# Editing a nanobody against an XRE-family transcriptional regulator

The target is a transcriptional regulator with an XRE-family HTH domain, from Nitrobacteraceae.

Target sequence: MAKEPRNSPRSVLARNVRRLRLERGYSQEELAAEAKTRQALVSKVEVSDANPTLDSLARLARALGVDLAELFDASRK

Starting nanobody, numbered sequentially along the chain: QVQLVESGGGLVQVGGSLRLSCVVSGSFFSENWPGWYRQAPGKRREMVADINGKGRIFYAGSVKGRFTISRDNAKKTSYLQMNNVKPEDTGVYYCRLLSGVTYWGQGTQVTVSS

The predicted pose of the binder on its target:
């Protein structure tokens, strides 16, 4: 939802997933396929509207080529 | 203990070529091979070439078609072949291995001069 604080876990995740996806040239659908998940989950993650399972986060991180902690690095703008 | 050692950096003229190497040491072996990142003065470290957990290779748009990542499994070595280098390729190049956690090398300087 648009009312999440800037450094909430969902907001940080949204920023990092979007940044990492775009750096790698993925569409949301391509990232979802690589992470064995649905495009709708990636879309909701990127707008701070998802509470993914730990396993879903791990698959996203692996598909993006980063460790799980990097998805939550709040220092990236 | 995993260690990454970069080599092959130095001075290269615009339009030239350079090959960087990253040797992984330790008993630990991973499906992921070291990717390559770089940091120019005043900028954050950025991806140059990387390999995800399923072996898919990514290149930054600024290097696509000019740089190639490759590997030699027997030597536990990742390579970055840099062709047709440009002044904007100047920076410190780091290899990165994702294997449960992130490992970084110490970095090797690449300087592109005209």
């Amino acid at each position: 939802m648009a009312k999440e604080p800037r450094n909430s876990p969902r907001s940080v995740l949204a920023r990092n997933v979007r940044r990492l996806r775009l750096e790698r040239g993925y569409s949301q659908e391509e990232l979802a396929a690589e992470a064995k998940t649905r495009q709708a989950l990636v879309s909701k993650v990127e707008v701070s509207d998802a509470n993914p399972t730990l396993d879903s986060l791990a698959r996203l991180a692996r598909a993006l080529g980063v460790d799980l902690a990097e998805l939550f690095d709040a220092s990236r703008k | 203990q995993v260690q990454l050692v970069e080599s092959g950096g130095g001075l290269v003229q615009v339009g030239g070529s350079l090959r960087l190497s990253c040797v992984v040491s330790g008993s630990f072996f991973s499906e992921n091979w070291p990717g390559w990142y770089r940091q120019a003065p005043g900028k954050r470290r950025e991806m140059v070439a990387d390999i995800n957990g399923k072996g898919r290779i990514f290149y930054a748009g600024s290097v696509k078609g000019r740089f190639t990542i490759s590997r030699d499994n027997a030597k536990k070595t990742s390579y970055l072949q840099m062709n047709n280098v440009k002044p904007e390729d100047t920076g410190v190049y780091y290899c990165r291995l994702l294997s449960g956690v992130t490992y970084w090398g110490q970095g090797t300087q690449v300087t592109v001069s005209s």

All structures and binding effects described here are computed, not measured.

Step 1. The predicted effect of L98A on binding, judged against the starting design, is neutral. In the binder's CDR3, L98 rests against the target loop formed by G65, V66 and D67. Alanine offers much less surface, but the variant cannot be placed reliably, so contacts do not explain the tie. Leucine stays.

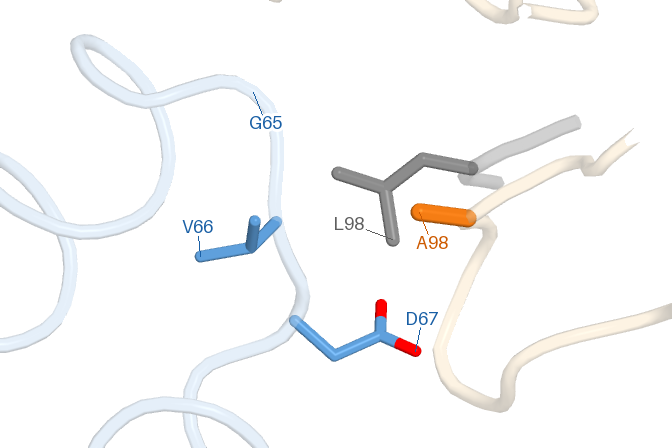
L98A beside target G65, V66 and D67, with the old side chain gray, the new one orange and the target's residues blue. Dashes in these pictures mark polar contacts in a single prediction; the description keeps to bonds found in a majority of the models.

Step 2. R56I, in CDR2, is predicted to be unfavorable for binding the target. The binder's R56 lies against the ring of target Y26, while the isoleucine variant has no dependable pose. A short, branched side chain may lack the reach or the charge that suits arginine to an aromatic neighbor. The edit is dropped.

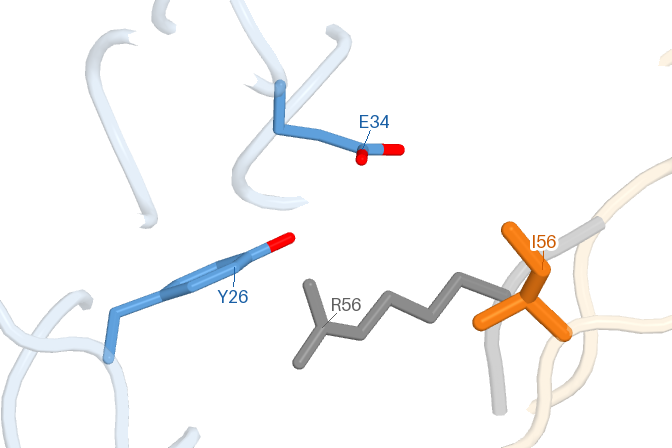
R56I, laid onto the earlier design's pose, with target Y26 and E34.

Step 3. With F58L in CDR2, the binder is expected to hold the target more loosely. Its F58 sits against both R24 and Y26 of the target, and with leucine the binding mode becomes uncertain. Leucine is also hydrophobic, so the flat aromatic face is probably what matters. Phenylalanine stays.

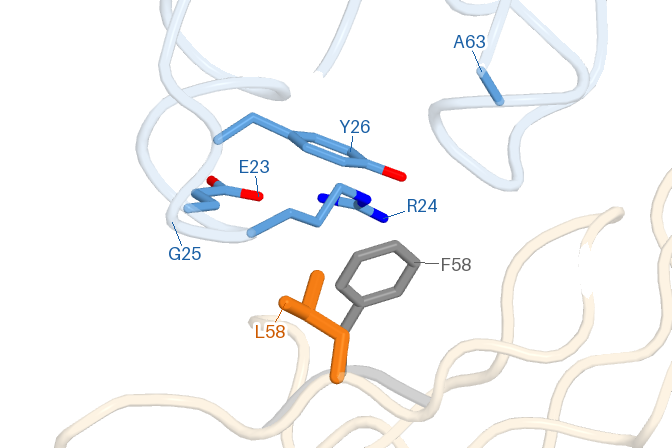
F58L, laid onto the earlier design's pose, with target E23, R24, G25, Y26 and A63.

Step 4. The computed effect of R96W, in CDR3, is a reduction in binding. The binder's R96 forms a salt bridge with target E70, though it also lies near the positive target R24. Tryptophan removes both the attraction and the repulsion, adds a rigid ring, and yields no reliable pose. The edit is discarded.

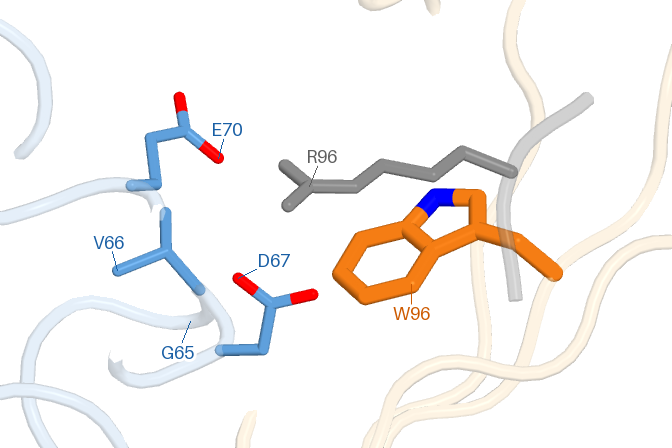
R96W with target G65, V66, D67 and E70.

Step 5. R96H is predicted to be unfavorable as well. Histidine is shorter than arginine and mostly uncharged, making it a poor partner for target E70, and this variant's placement is also uncertain. The two results suggest that a long, positive side chain is worth having here despite target R24 nearby. R96 stays.

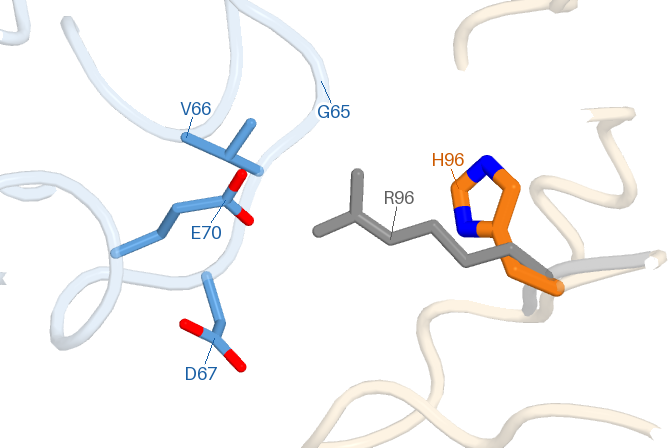
R96H, laid onto the earlier design's pose, with target G65, V66, D67 and E70.

Step 6. The binder carrying F58D is modelled as binding more loosely. Aspartate could in principle pair with target R24, but no trustworthy pose emerges. Like leucine, it lacks the ring that spans target R24 and Y26, which again points to a need for an aromatic surface. The edit is dropped.

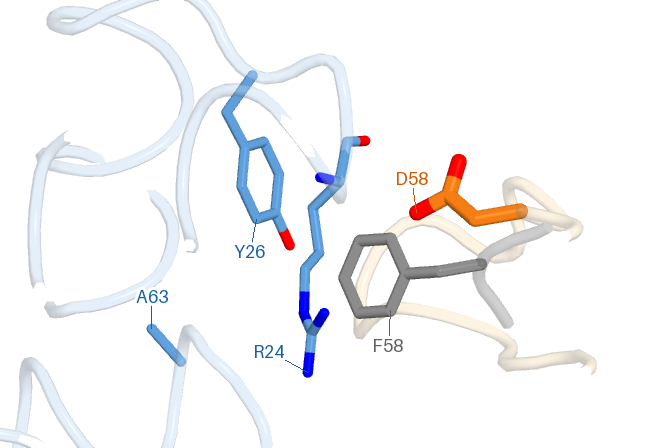
F58D with target R24, Y26 and A63.

Step 7. The predicted effect of L98N, judged against the best design so far, is neutral. Leucine's contact along target G65 to D67 gives way to a hydrogen bond with the G65 backbone and contact with V66. Elsewhere, binder N52 settles against target A63, and binder G53 makes a backbone-to-backbone hydrogen bond with target R62. The polar gains may simply offset the lost hydrophobic surface. L98 is retained.

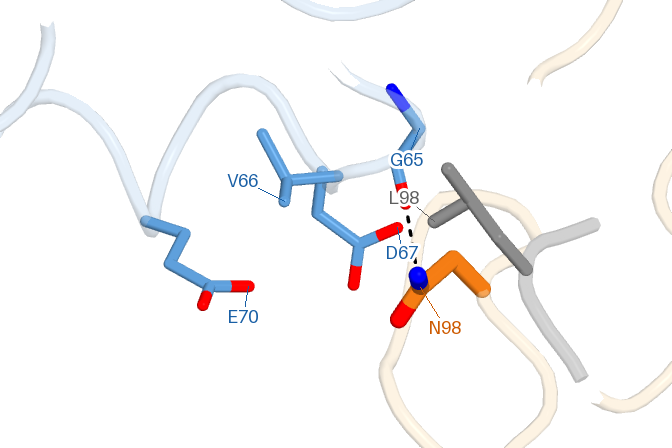
L98N with target G65, V66, D67 and E70.

Step 8. R56M comes out as unfavorable for predicted binding. Methionine is long and flexible, yet the model cannot tell whether it lies on target Y26 as arginine does. With isoleucine also falling short, the likely asset is arginine's flat, charged tip, which can stack on rings and donate hydrogen bonds. R56 stays.

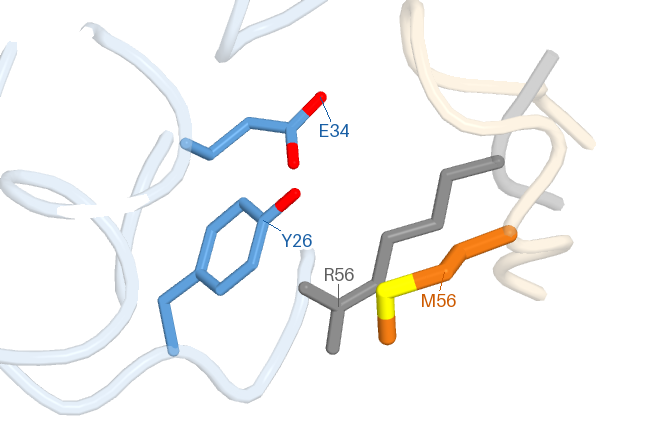
R56M with target Y26 and E34.

Step 9. With N52R in CDR2, the binder is expected to bind more loosely. Its N52 hydrogen-bonds to target E34 and to the backbone of target A63, both in helices. Arginine might seem a good match for a glutamate, but the variant finds no dependable pose, perhaps because it is too long for a spot that asparagine bridges. The edit is dropped.

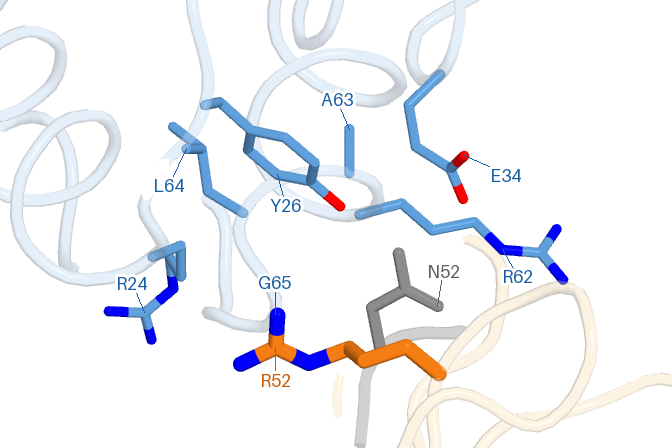
N52R with target R24, Y26, E34, R62, A63, L64 and G65.

Step 10. The computed effect of T102S, in CDR3, is an improvement in binding. Serine keeps both of threonine's hydrogen bonds to target D67, through backbone and side chain. Elsewhere, binder W33 meets target R62, while binder K54 gains a salt bridge with target E34 and is no longer close to the like-charged target K36. Binder Y37 and M47 lose their contacts with target R24. Removing a methyl group may let the binder settle differently. T102S is carried forward.

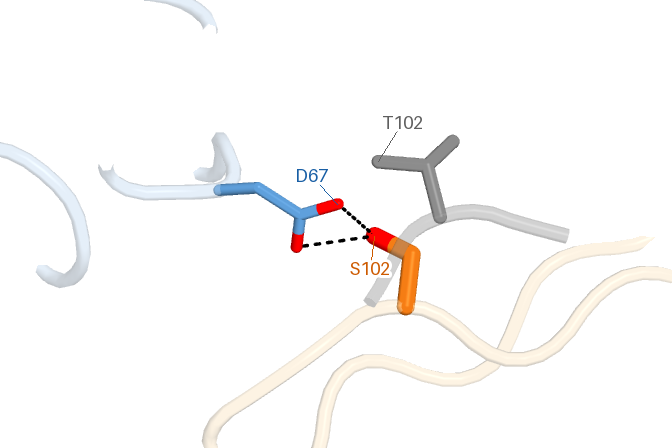
T102S with target D67.

Step 11. G100F, in CDR3, has no appreciable predicted effect on binding. Glycine only grazes target R62 and D67, and the much larger phenylalanine does no more. Binder W33 gains contact with target A63, and binder R44 a hydrogen bond to the backbone of target S75, without net benefit. Glycine stays.

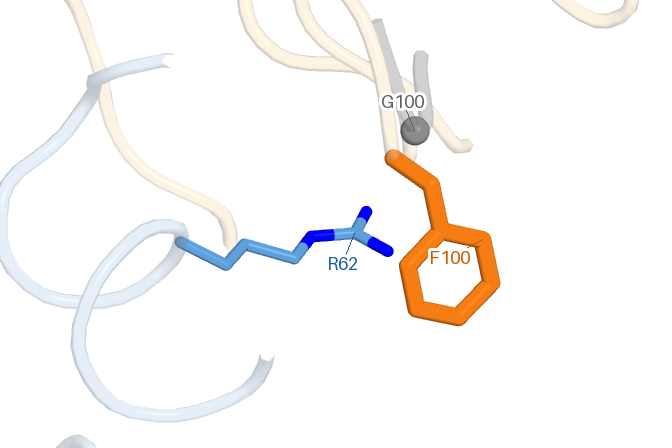
G100F with target R62.

Step 12. With V101Y, also in CDR3, the binder is expected to bind much like the best design so far. Valine and tyrosine both merely brush target D67, although binder W33 again picks up target A63. Extra bulk at the fringe of the interface seems to add little. V101 is retained.

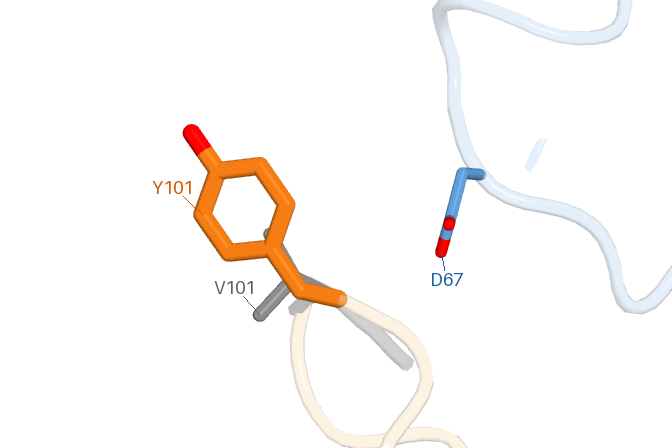
V101Y with target D67.

Step 13. The predicted effect of D50R, in CDR2, is a large reduction in binding. The binder's D50 forms a salt bridge with target R24, and the arginine variant cannot be placed with any certainty. The likely cause is that a bulky positive group now faces another positive group, turning attraction into repulsion. The edit is discarded.

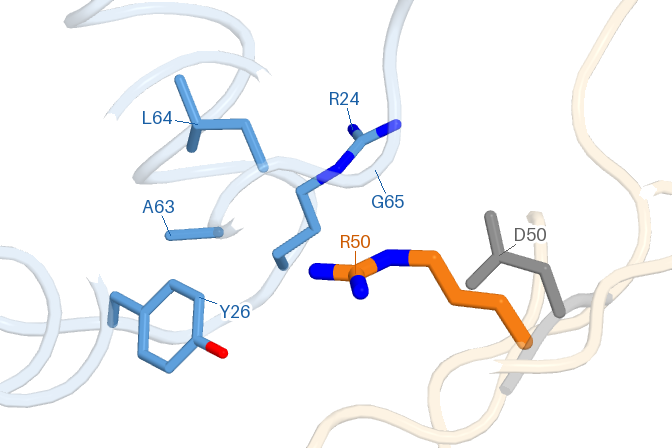
D50R with target R24, Y26, A63, L64 and G65.

Step 14. E31Q, in CDR1, is computed to be unfavorable for binding. The binder's E31 makes only glancing contact with target R62, glutamine makes no lasting contact, and binder W33 also loses touch with R62. The negative charge may help draw this loop toward the target arginine, though the evidence is thin. E31 stays.

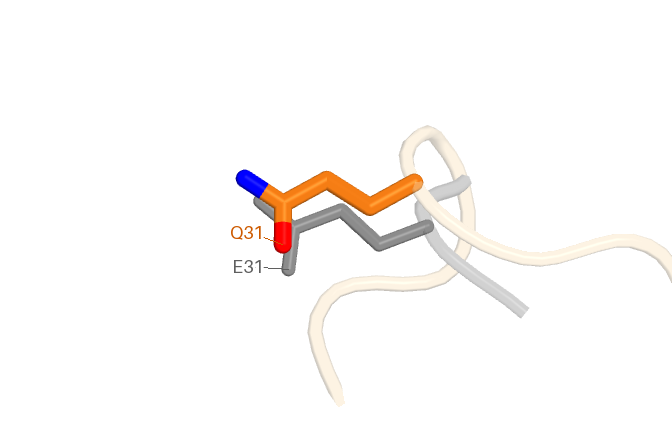
E31Q, with no target residue close enough to be drawn.

Step 15. With I57E in CDR2, the binder is predicted to hold the target more tightly. Neither isoleucine nor glutamate keeps up a contact with the target, and the only change seen is that binder W33 leaves target R62. The contacts do not explain the gain. I57E is carried forward alongside T102S.

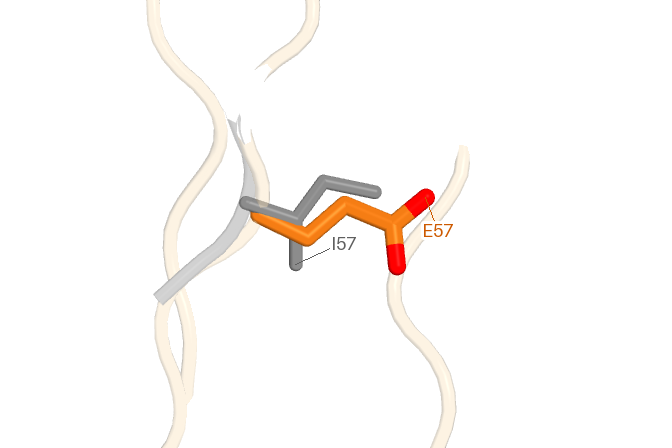
I57E, with no target residue close enough to be drawn.

Step 16. The computed effect of P34L, in CDR1, is a large improvement in binding. Neither proline nor leucine engages the target directly. However, binder D50 now lies snugly against target R24 in addition to its salt bridge, binder R96 comes near that same arginine, and binder E31 loses a backbone hydrogen bond to target R62. Replacing the rigid proline may let the adjacent W33 and nearby residues sit better. P34L is carried forward.

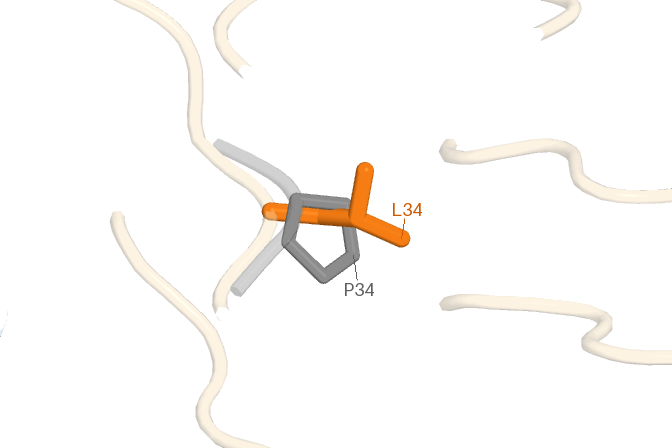
P34L, with no target residue close enough to be drawn.

Step 17. D50S is predicted to be unfavorable for binding. Aspartate both touches target R24 and pairs with its charge, whereas serine makes no stable target contact. Binder W33 and R96 also part from R24. A new salt bridge between binder E46 and target R76 apparently cannot compensate. D50 stays.

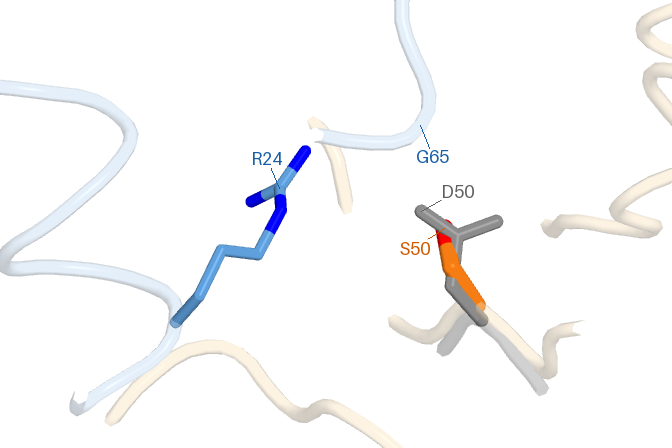
D50S with target R24 and G65.

Step 18. The binder carrying D50N is expected to bind more loosely. Asparagine is about the size of aspartate but uncharged, and it only skims target R24, from which binder W33 and R96 again separate. Taken with the serine and arginine variants, this suggests that the negative charge itself secures R24. The edit is dropped.

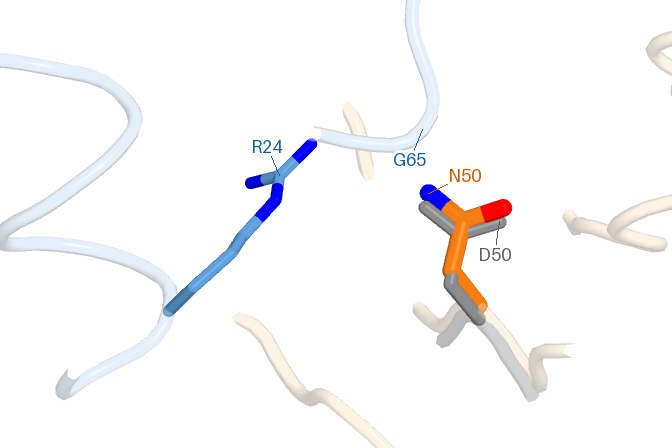
D50N with target R24 and G65.

Step 19. The predicted effect of L98D, judged against the best design so far, is a large reduction in binding. Aspartate touches target V66 and hydrogen-bonds to the backbone of V66 and D67, but it puts a negative charge beside D67. Since uncharged alanine and asparagine are tolerated, albeit in the starting design, repulsion is the likeliest cause. L98 stays.

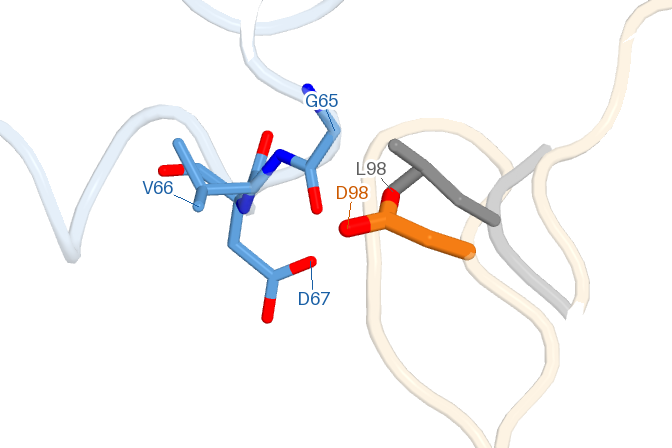
L98D with target G65, V66 and D67.

The best design overall is the one from step 16, carrying P34L, I57E and T102S. It is predicted to bind far better than the start, and its interface is modelled with confidence.

Final sequence: QVQLVESGGGLVQVGGSLRLSCVVSGSFFSENWLGWYRQAPGKRREMVADINGKGREFYAGSVKGRFTISRDNAKKTSYLQMNNVKPEDTGVYYCRLLSGVSYWGQGTQVTVSS

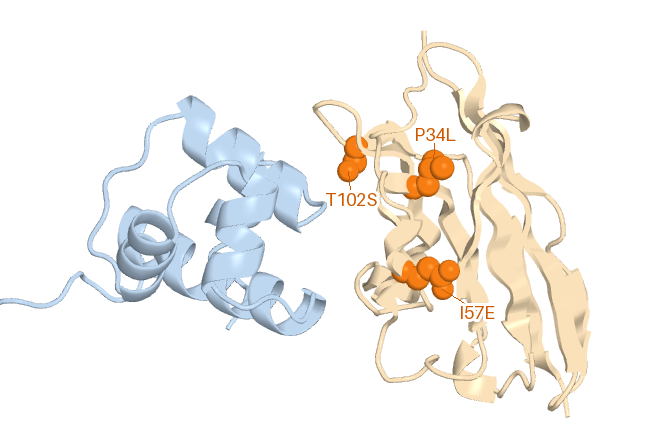
The whole final complex, with the target pale blue, the binder pale orange and the side chains that differ from the start as orange spheres.

Against this target, the predictions favor a binder that surrounds target R24 and Y26. Binder position 50 needs a negative side chain to pair with R24, position 58 an aromatic ring across both residues, and position 56 an arginine that lies on Y26 and hydrogen-bonds to the R24 backbone. Binder W33, never edited, covers target R24, L64 and G65.

Along the target's G65 to D67 loop, the predictions favor an uncharged residue at binder position 98 and serine at 102 to hydrogen-bond with D67. Arginine is preferred at binder position 96, where it bonds to the target G65 backbone in the final model. Binder K54 pairs with target E34, and framework R44 with target D73. Away from direct contact, the binder fares better with leucine at 34 and glutamate at 57.

The changes to avoid in the binder, by these predictions, are removing or reversing the charge at 50, placing an acid at 98, giving up the ring at 58 or the arginines at 56 and 96, putting arginine at 52, and neutralizing E31. Larger aromatics at 100 and 101 bring no predicted gain.